The target is an slr1659 superfamily regulator from Nannocystis sp.

Target sequence: MEVRETEAVVRFSPETATVYFSGALRLANVKAYDNVAKLLHAAAAQVGEQPLVLDFKELKFLNSSGITALSLFVVGARKAGKPQLKLVGSKATAWQQKSLANFQMLWKEVPLVIE

Starting nanobody, numbered sequentially along the chain: DVQLVESGGGLVQAGGSLRLSCAASGFSKNVLIEYWGRQAPGKGREWVSGISREEGRTAYASSVKGRFTISRDNAKNTLYLQMNNLKPEDTALYYCVKGPFITFDPDEPADDYHYWGQGTQVTVSS

All structures and outcomes here come from computational prediction, and none has been measured.

## Mutant 1

Problem: Binder Leu32 in CDR1 rests against target Ser71, Leu72, Val75 and Leu106. In CDR3, the Ile102 backbone hydrogen-bonds to target Asn102, while binder Glu108 has no lasting contact. How do Leu32→Asn, Ile102→Asn and Glu108→Asp compare with the starting design, our first reference?

Solution: The mutant probably underperforms the reference and is dropped. It cannot be placed reliably on the target. Polar asparagine may suit the largely hydrophobic patch around binder position 32 poorly, though any of the replacements could contribute.

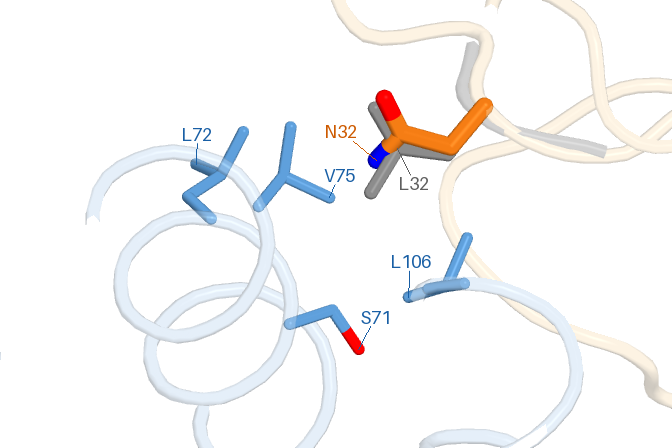
Leu32→Asn, overlaid on the reference pose, with the old side chain gray, the new one orange, and target Ser71, Leu72, Val75 and Leu106 blue. In every panel, a dashed line is a polar contact in that particular model; the discussion ignores those that don't recur across predictions.

## Mutant 2

Problem: Binder Ser52 in CDR2 grazes target Met105, and Phe101 in CDR3 lies against target Ser64, Ile67 and Asn102. Is binding worse after Ser52→Ile and Phe101→Leu?

Solution: Yes, it is predicted to be far worse, so the reference stays. No dependable pose emerges. Isoleucine may crowd its site, or leucine may cover less surface than the ring.

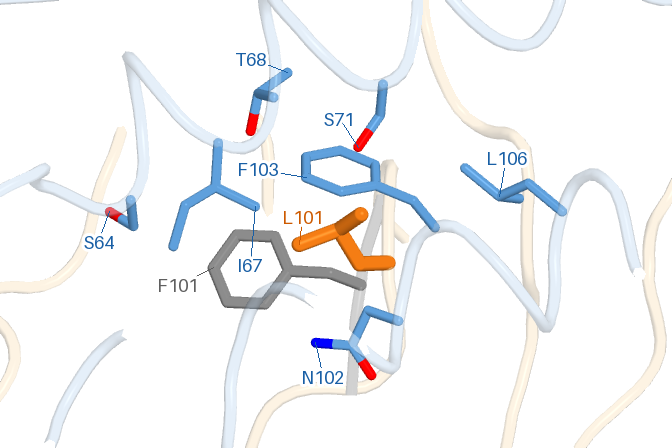
Phe101→Leu among target residues including Ser64, Ile67, Thr68 and Asn102.

## Mutant 3

Problem: Binder Phe104 in CDR3 leans on target Lys98. What happens to binding with Phe104→Tyr?

Solution: Predicted binding increases, and this mutant becomes the reference. Tyrosine only brushes target Lys98, Ala101 and Asn102. Elsewhere, binder Asp105 gains a salt bridge to target Lys98, and binder Asp111 a hydrogen bond to target Thr68. Binder Arg57 trades its salt bridge with target Glu109 for contact with Met105. The added hydroxyl may therefore help indirectly, by resettling the loops.

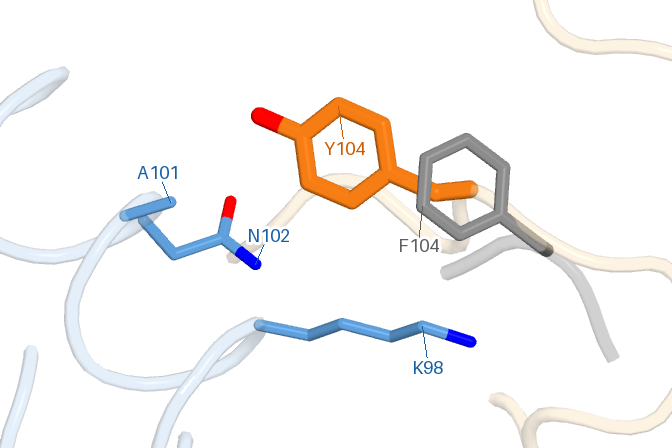
Phe104→Tyr beside target Lys98, Ala101 and Asn102.

## Mutant 4

Problem: Binder Ile33 in CDR1 contacts target Met105 and Leu106, and Glu55 in CDR2 forms a salt bridge with target Arg78. Were the binder to carry Ile33→Asp and Glu55→Asp, how would it fare?

Solution: Likely far worse than the reference, which stands. The pose is uncertain, but Asp33 would bring charge to a hydrophobic surface, and the shorter Asp55 might not reach the arginine.

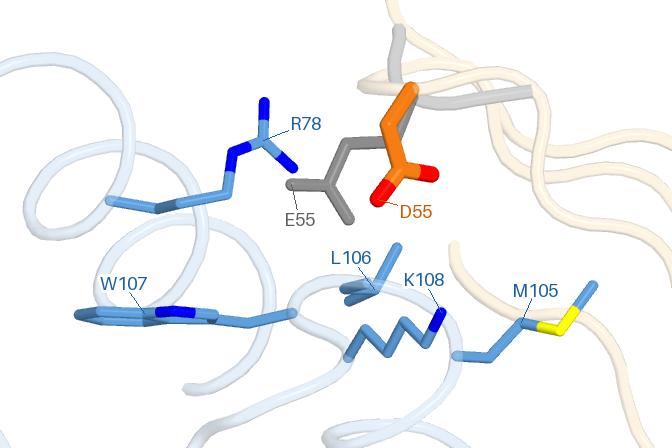
Glu55→Asp, overlaid on the reference pose near target Arg78, Trp107 and Lys108.

## Mutant 5

Problem: Binder Gly50 in CDR2 skims target Met105, while binder Phe101 meets target Ser64, Ile67 and Asn102. Is there any binding benefit from Gly50→Glu with Phe101→His?

Solution: None. The pair is a large predicted liability and is discarded. With no trustworthy pose, the cause is unclear, though a charged side chain may fit badly where glycine has none.

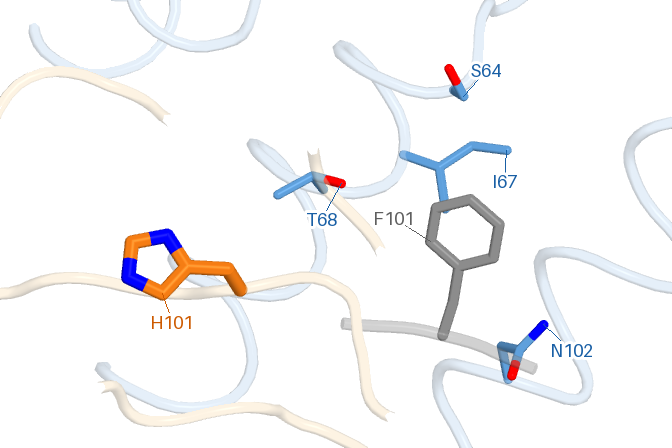
Phe101→His, overlaid on the reference pose near target Ser64, Ile67, Thr68 and Asn102.

## Mutant 6

Problem: Binder Ile33 touches target Met105 and Leu106, Arg57 in CDR2 touches target Met105 and Lys108, and binder Tyr104 grazes the target around Lys98. Would Ile33→Ala, Arg57→Phe and Tyr104→Ala be worth keeping?

Solution: No, predicted binding declines sharply, and the binder's placement becomes unreliable. The two alanines remove considerable bulk, which plausibly weakens hydrophobic packing or loop support.

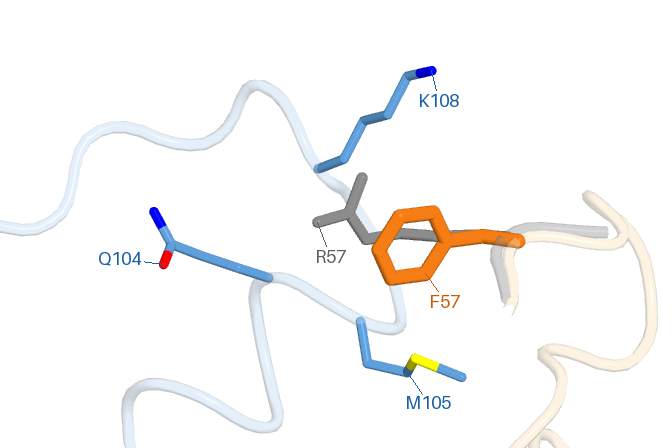
Arg57→Phe beside target Gln104, Met105 and Lys108.

## Mutant 7

Problem: Binder Leu32 covers target Ser71, Leu72, Val75 and Leu106. Binder Arg57 lies against target Met105 and the like-charged Lys108, and Asp105 in CDR3 pairs with target Lys98. How do Leu32→Phe, Arg57→Val and Asp105→Glu affect the binder?

Solution: It probably outperforms the reference, and all three replacements carry forward. Each keeps those partners. Binder Ser52 now presses on target Met105, binder Glu55 reaches target Trp107, and binder Glu54 shifts its packing from target Lys79 to Arg78. Phenylalanine may fill the hydrophobic patch better and valine may relieve charge repulsion, but their effects cannot be separated.

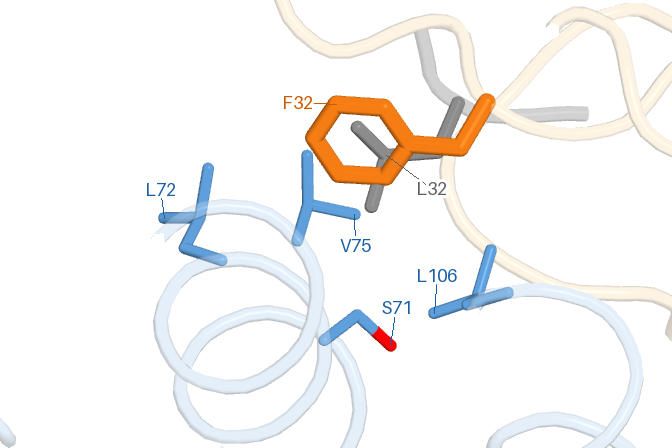
Leu32→Phe beside target Ser71, Leu72, Val75 and Leu106.

## Mutant 8

Problem: Binder Asn30 in CDR1 rests on target Leu72, and binder Gly50 just reaches target Met105. Is binding worse after Asn30→Lys and Gly50→Ile?

Solution: Yes, it is expected to be much worse, and the reference holds. The pose is unresolved. Lysine might be repelled by nearby target Arg78 and Lys79, and isoleucine might lack room.

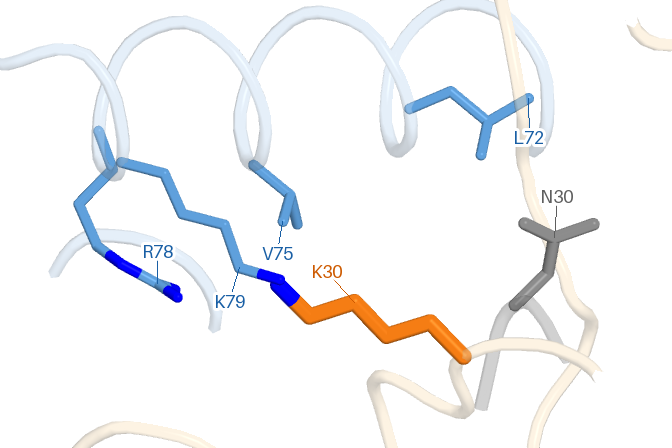
Asn30→Lys, overlaid on the reference pose near target Leu72, Val75, Arg78 and Lys79.

## Mutant 9

Problem: Binder Phe32 covers the patch around target Leu72. Binder Gly50 and Ser52 adjoin target Met105, with the serine hydrogen-bonded to its backbone. What happens with Phe32→Ile, Gly50→Trp and Ser52→Trp?

Solution: Modelled binding decreases greatly, so nothing is kept. No reliable arrangement appears. Two tryptophans in place of tiny residues probably overcrowd the site, and the serine hydroxyl is gone too.

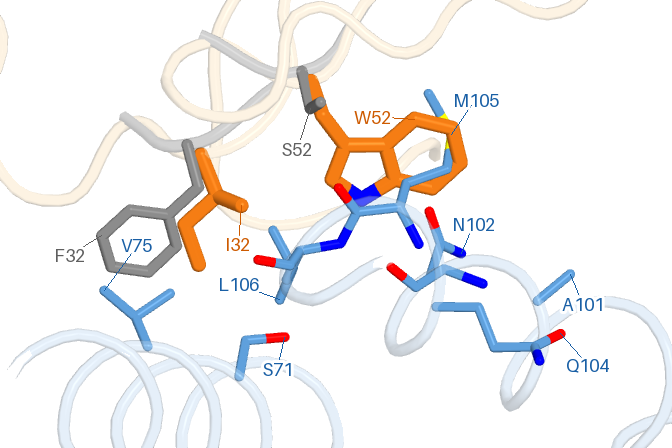
Phe32→Ile and Ser52→Trp, overlaid on the reference pose near target Ser71, Val75, Met105 and Leu106.

## Mutant 10

Problem: Binder Val57 contacts target Met105 and Lys108, and Tyr113 in CDR3 contacts target Val30 and Thr68. How would a binder carrying Val57→Gln and Tyr113→Ser fare?

Solution: Likely on par with the reference, which is retained. Glutamine keeps both partners. Ser113 makes no lasting contact, but binder Asp111 settles against target Thr68, perhaps compensating. Both positions appear somewhat tolerant.

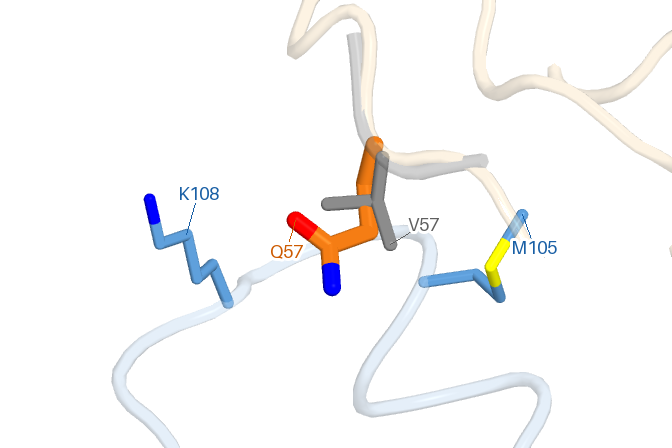
Val57→Gln beside target Met105 and Lys108.

## Mutant 11

Problem: In CDR3, Thr103 has no stable target contact and Pro109 brushes target Ser64. Is there any benefit from Thr103→Ile and Pro109→Asp?

Solution: Yes, a predicted benefit, making this the new reference. Asp109 lies against target Asn63, binder Phe101 adds contact with target Thr68, and binder Ile103 still has no steady partner. Exchanging rigid proline for a polar residue may help the loop fit this polar edge, although isoleucine could contribute indirectly.

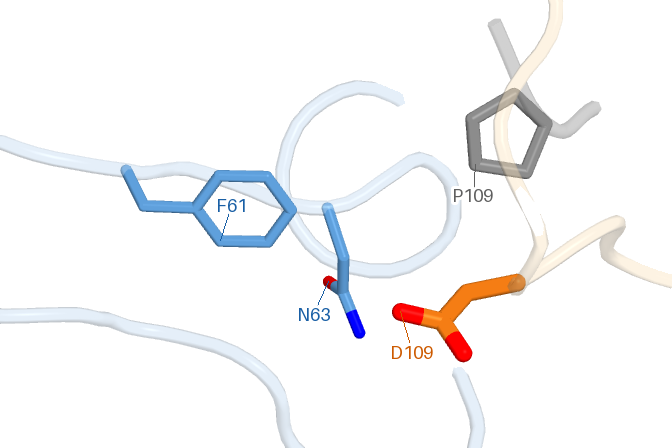
Pro109→Asp near target Phe61 and Asn63, with the old binder overlaid on the new pose.

## Mutant 12

Problem: Binder Asn30 touches target Leu72, and binder Phe101 spans target Ser64, Ile67, Thr68 and Asn102. Would Asn30→Gly and Phe101→Leu be worth adopting?

Solution: No, computed binding declines steeply. Glycine loses its hold on the target, and leucine keeps only target Ile67 and Thr68. The lost packing apparently outweighs a new hydrogen bond from binder Asp109 to target Asn63.

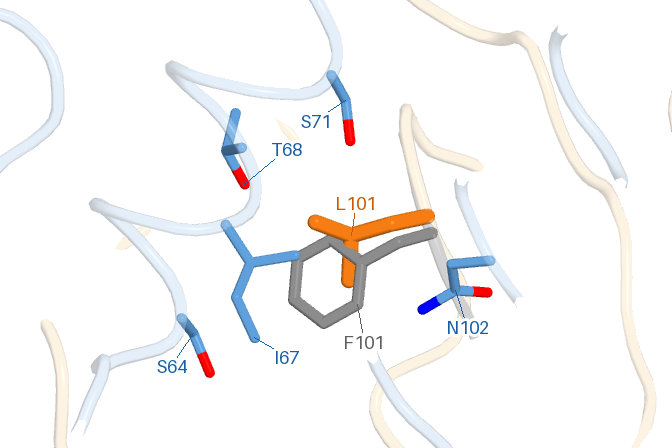
Phe101→Leu beside target Ser64, Ile67, Thr68 and Asn102.

## Mutant 13

Problem: Binder Glu55 contacts target Arg78 and Trp107 and hydrogen-bonds to the Lys108 backbone. Binder Val57 meets target Met105 and Lys108, and binder Phe101 occupies the site around target Ile67. How do Glu55→Asp, Val57→Ser and Phe101→Asn compare with the reference?

Solution: The mutant probably underperforms by a wide margin and is set aside. Its pose is too uncertain to read. All three side chains shrink, which may loosen several contacts at once.

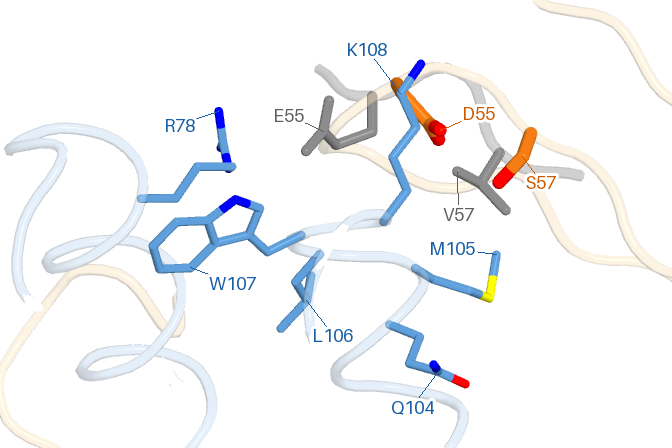
Glu55→Asp and Val57→Ser, overlaid on the reference pose near target Arg78, Met105, Trp107 and Lys108.

## Mutant 14

Problem: Binder Ser52 hydrogen-bonds to the target Met105 backbone, and binder Phe101 touches target Ser64, Ile67, Thr68 and Asn102. Is binding worse after Ser52→Asp and Phe101→Tyr?

Solution: Yes, predicted binding is far worse, leaving the reference unchanged. Tyrosine keeps the ring's contacts and hydrogen-bonds to the target Ser64 backbone. Aspartate, however, only grazes target Arg78 and Met105, and binder Glu54 and Glu55 lose contacts. A carboxylate cannot donate serine's hydrogen bond, which may unsettle CDR2.

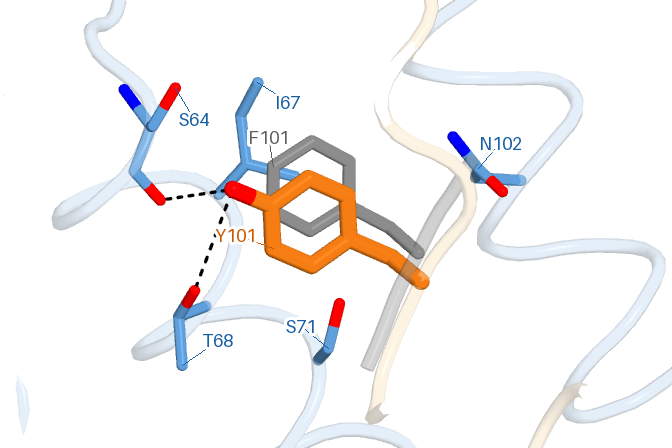
Phe101→Tyr beside target Ser64, Ile67, Thr68 and Asn102.

## Mutant 15

Problem: Binder Phe32 sits on target Ser71, Leu72, Val75 and Leu106, and binder Gly50 skims target Met105. What happens with Phe32→Trp and Gly50→Glu?

Solution: Expected binding drops greatly, and neither is kept. Tryptophan loses target Ser71. Glutamate presses on target Met105, while binder Ala59 and Ile102 lose touch with it, suggesting displacement. Every mutant that enlarges Gly50 has fared badly, though always with other replacements present.

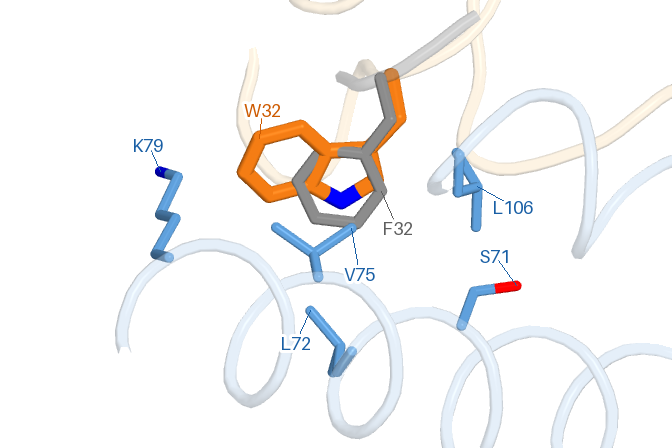
Phe32→Trp beside target Ser71, Leu72, Val75 and Leu106.

## Mutant 16

Problem: Binder Val57 rests on target Met105 and Lys108, and binder Tyr104 now leans on target Lys98. How would the binder fare with Val57→Ser and Tyr104→Glu?

Solution: Likely far worse than the reference, which remains. Serine hardly reaches its partners. Glu104 forms a salt bridge to target Lys98, but binder Glu105 loses its own. The mutant seems to surrender packing merely to swap one charge pair for another.

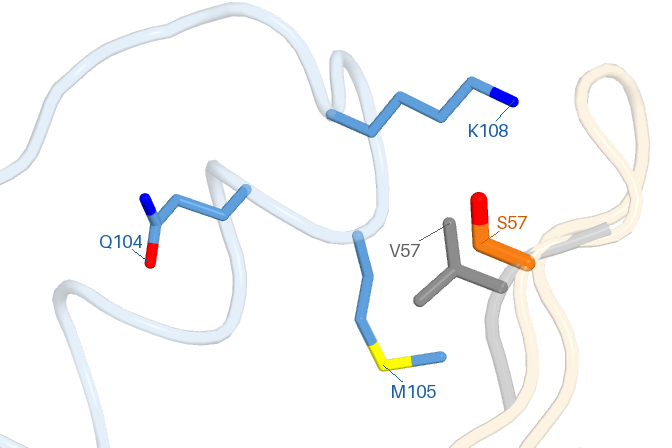
Val57→Ser beside target Gln104, Met105 and Lys108.

## Mutant 17

Problem: Binder Ser28 in CDR1 has no lasting target contact, and binder Phe101 lies against target Ser64, Ile67, Thr68 and Asn102. Is there any benefit from Ser28→Asp and Phe101→His?

Solution: Yes, a predicted benefit, and both are kept. Histidine preserves the packing and hydrogen-bonds to target Thr68 and to the Ser64 side chain and backbone. Binder Asp28 finds no steady partner, and binder Glu105 loses its salt bridge. A polar ring plausibly suits this hydroxyl-lined site, although Asp28 could also matter. In hindsight, Gly50→Glu is the likelier liability in mutant 5, though that mutant has a different reference.

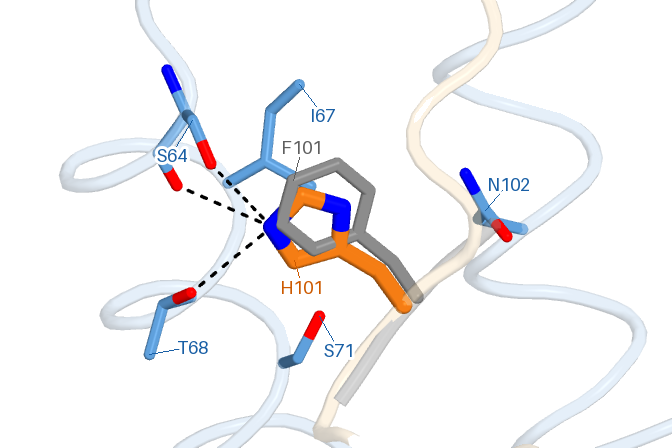
Phe101→His beside target Ser64, Ile67, Thr68 and Asn102.

## What the predictions favor

Mutant 17 is the best design overall, with a confidently modelled interface and predicted binding far better than the start. It carries Ser28→Asp, Leu32→Phe, Arg57→Val, Phe101→His, Thr103→Ile, Phe104→Tyr, Asp105→Glu and Pro109→Asp.

Final sequence: DVQLVESGGGLVQAGGSLRLSCAASGFDKNVFIEYWGRQAPGKGREWVSGISREEGVTAYASSVKGRFTISRDNAKNTLYLQMNNLKPEDTALYYCVKGPHIIYEPDEDADDYHYWGQGTQVTVSS

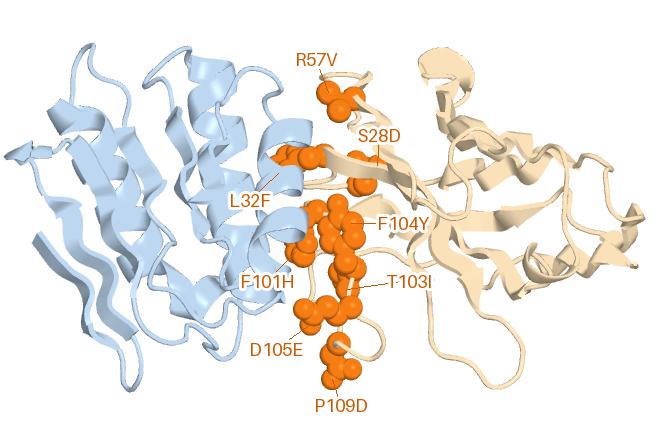
The final complex, with the target pale blue, the binder pale orange and side chains that differ from the start as orange spheres.

Only Phe104→Tyr is tested alone, so most preferences are inferred. The predictions favor hydrophobic binder residues Phe32 and Ile33 over target Leu72, Val75, Met105 and Leu106. In CDR2, they favor tiny Gly50, hydrogen-bonding Ser52 and an uncharged valine or glutamine at 57 around target Met105, with binder Glu54 and Glu55 facing the target's basic Arg78 region.

In CDR3, they favor a ring at 101, particularly histidine that can hydrogen-bond to target Ser64 and Thr68. The binder's Ile102 backbone holds target Asn102, and binder Tyr104 lies beside target Lys98.

They disfavor bulk or charge at binder positions 50 and 52, small polar residues at 32 and 33, shortening Glu55, serine at 57, and loss of the rings at 101 and 104.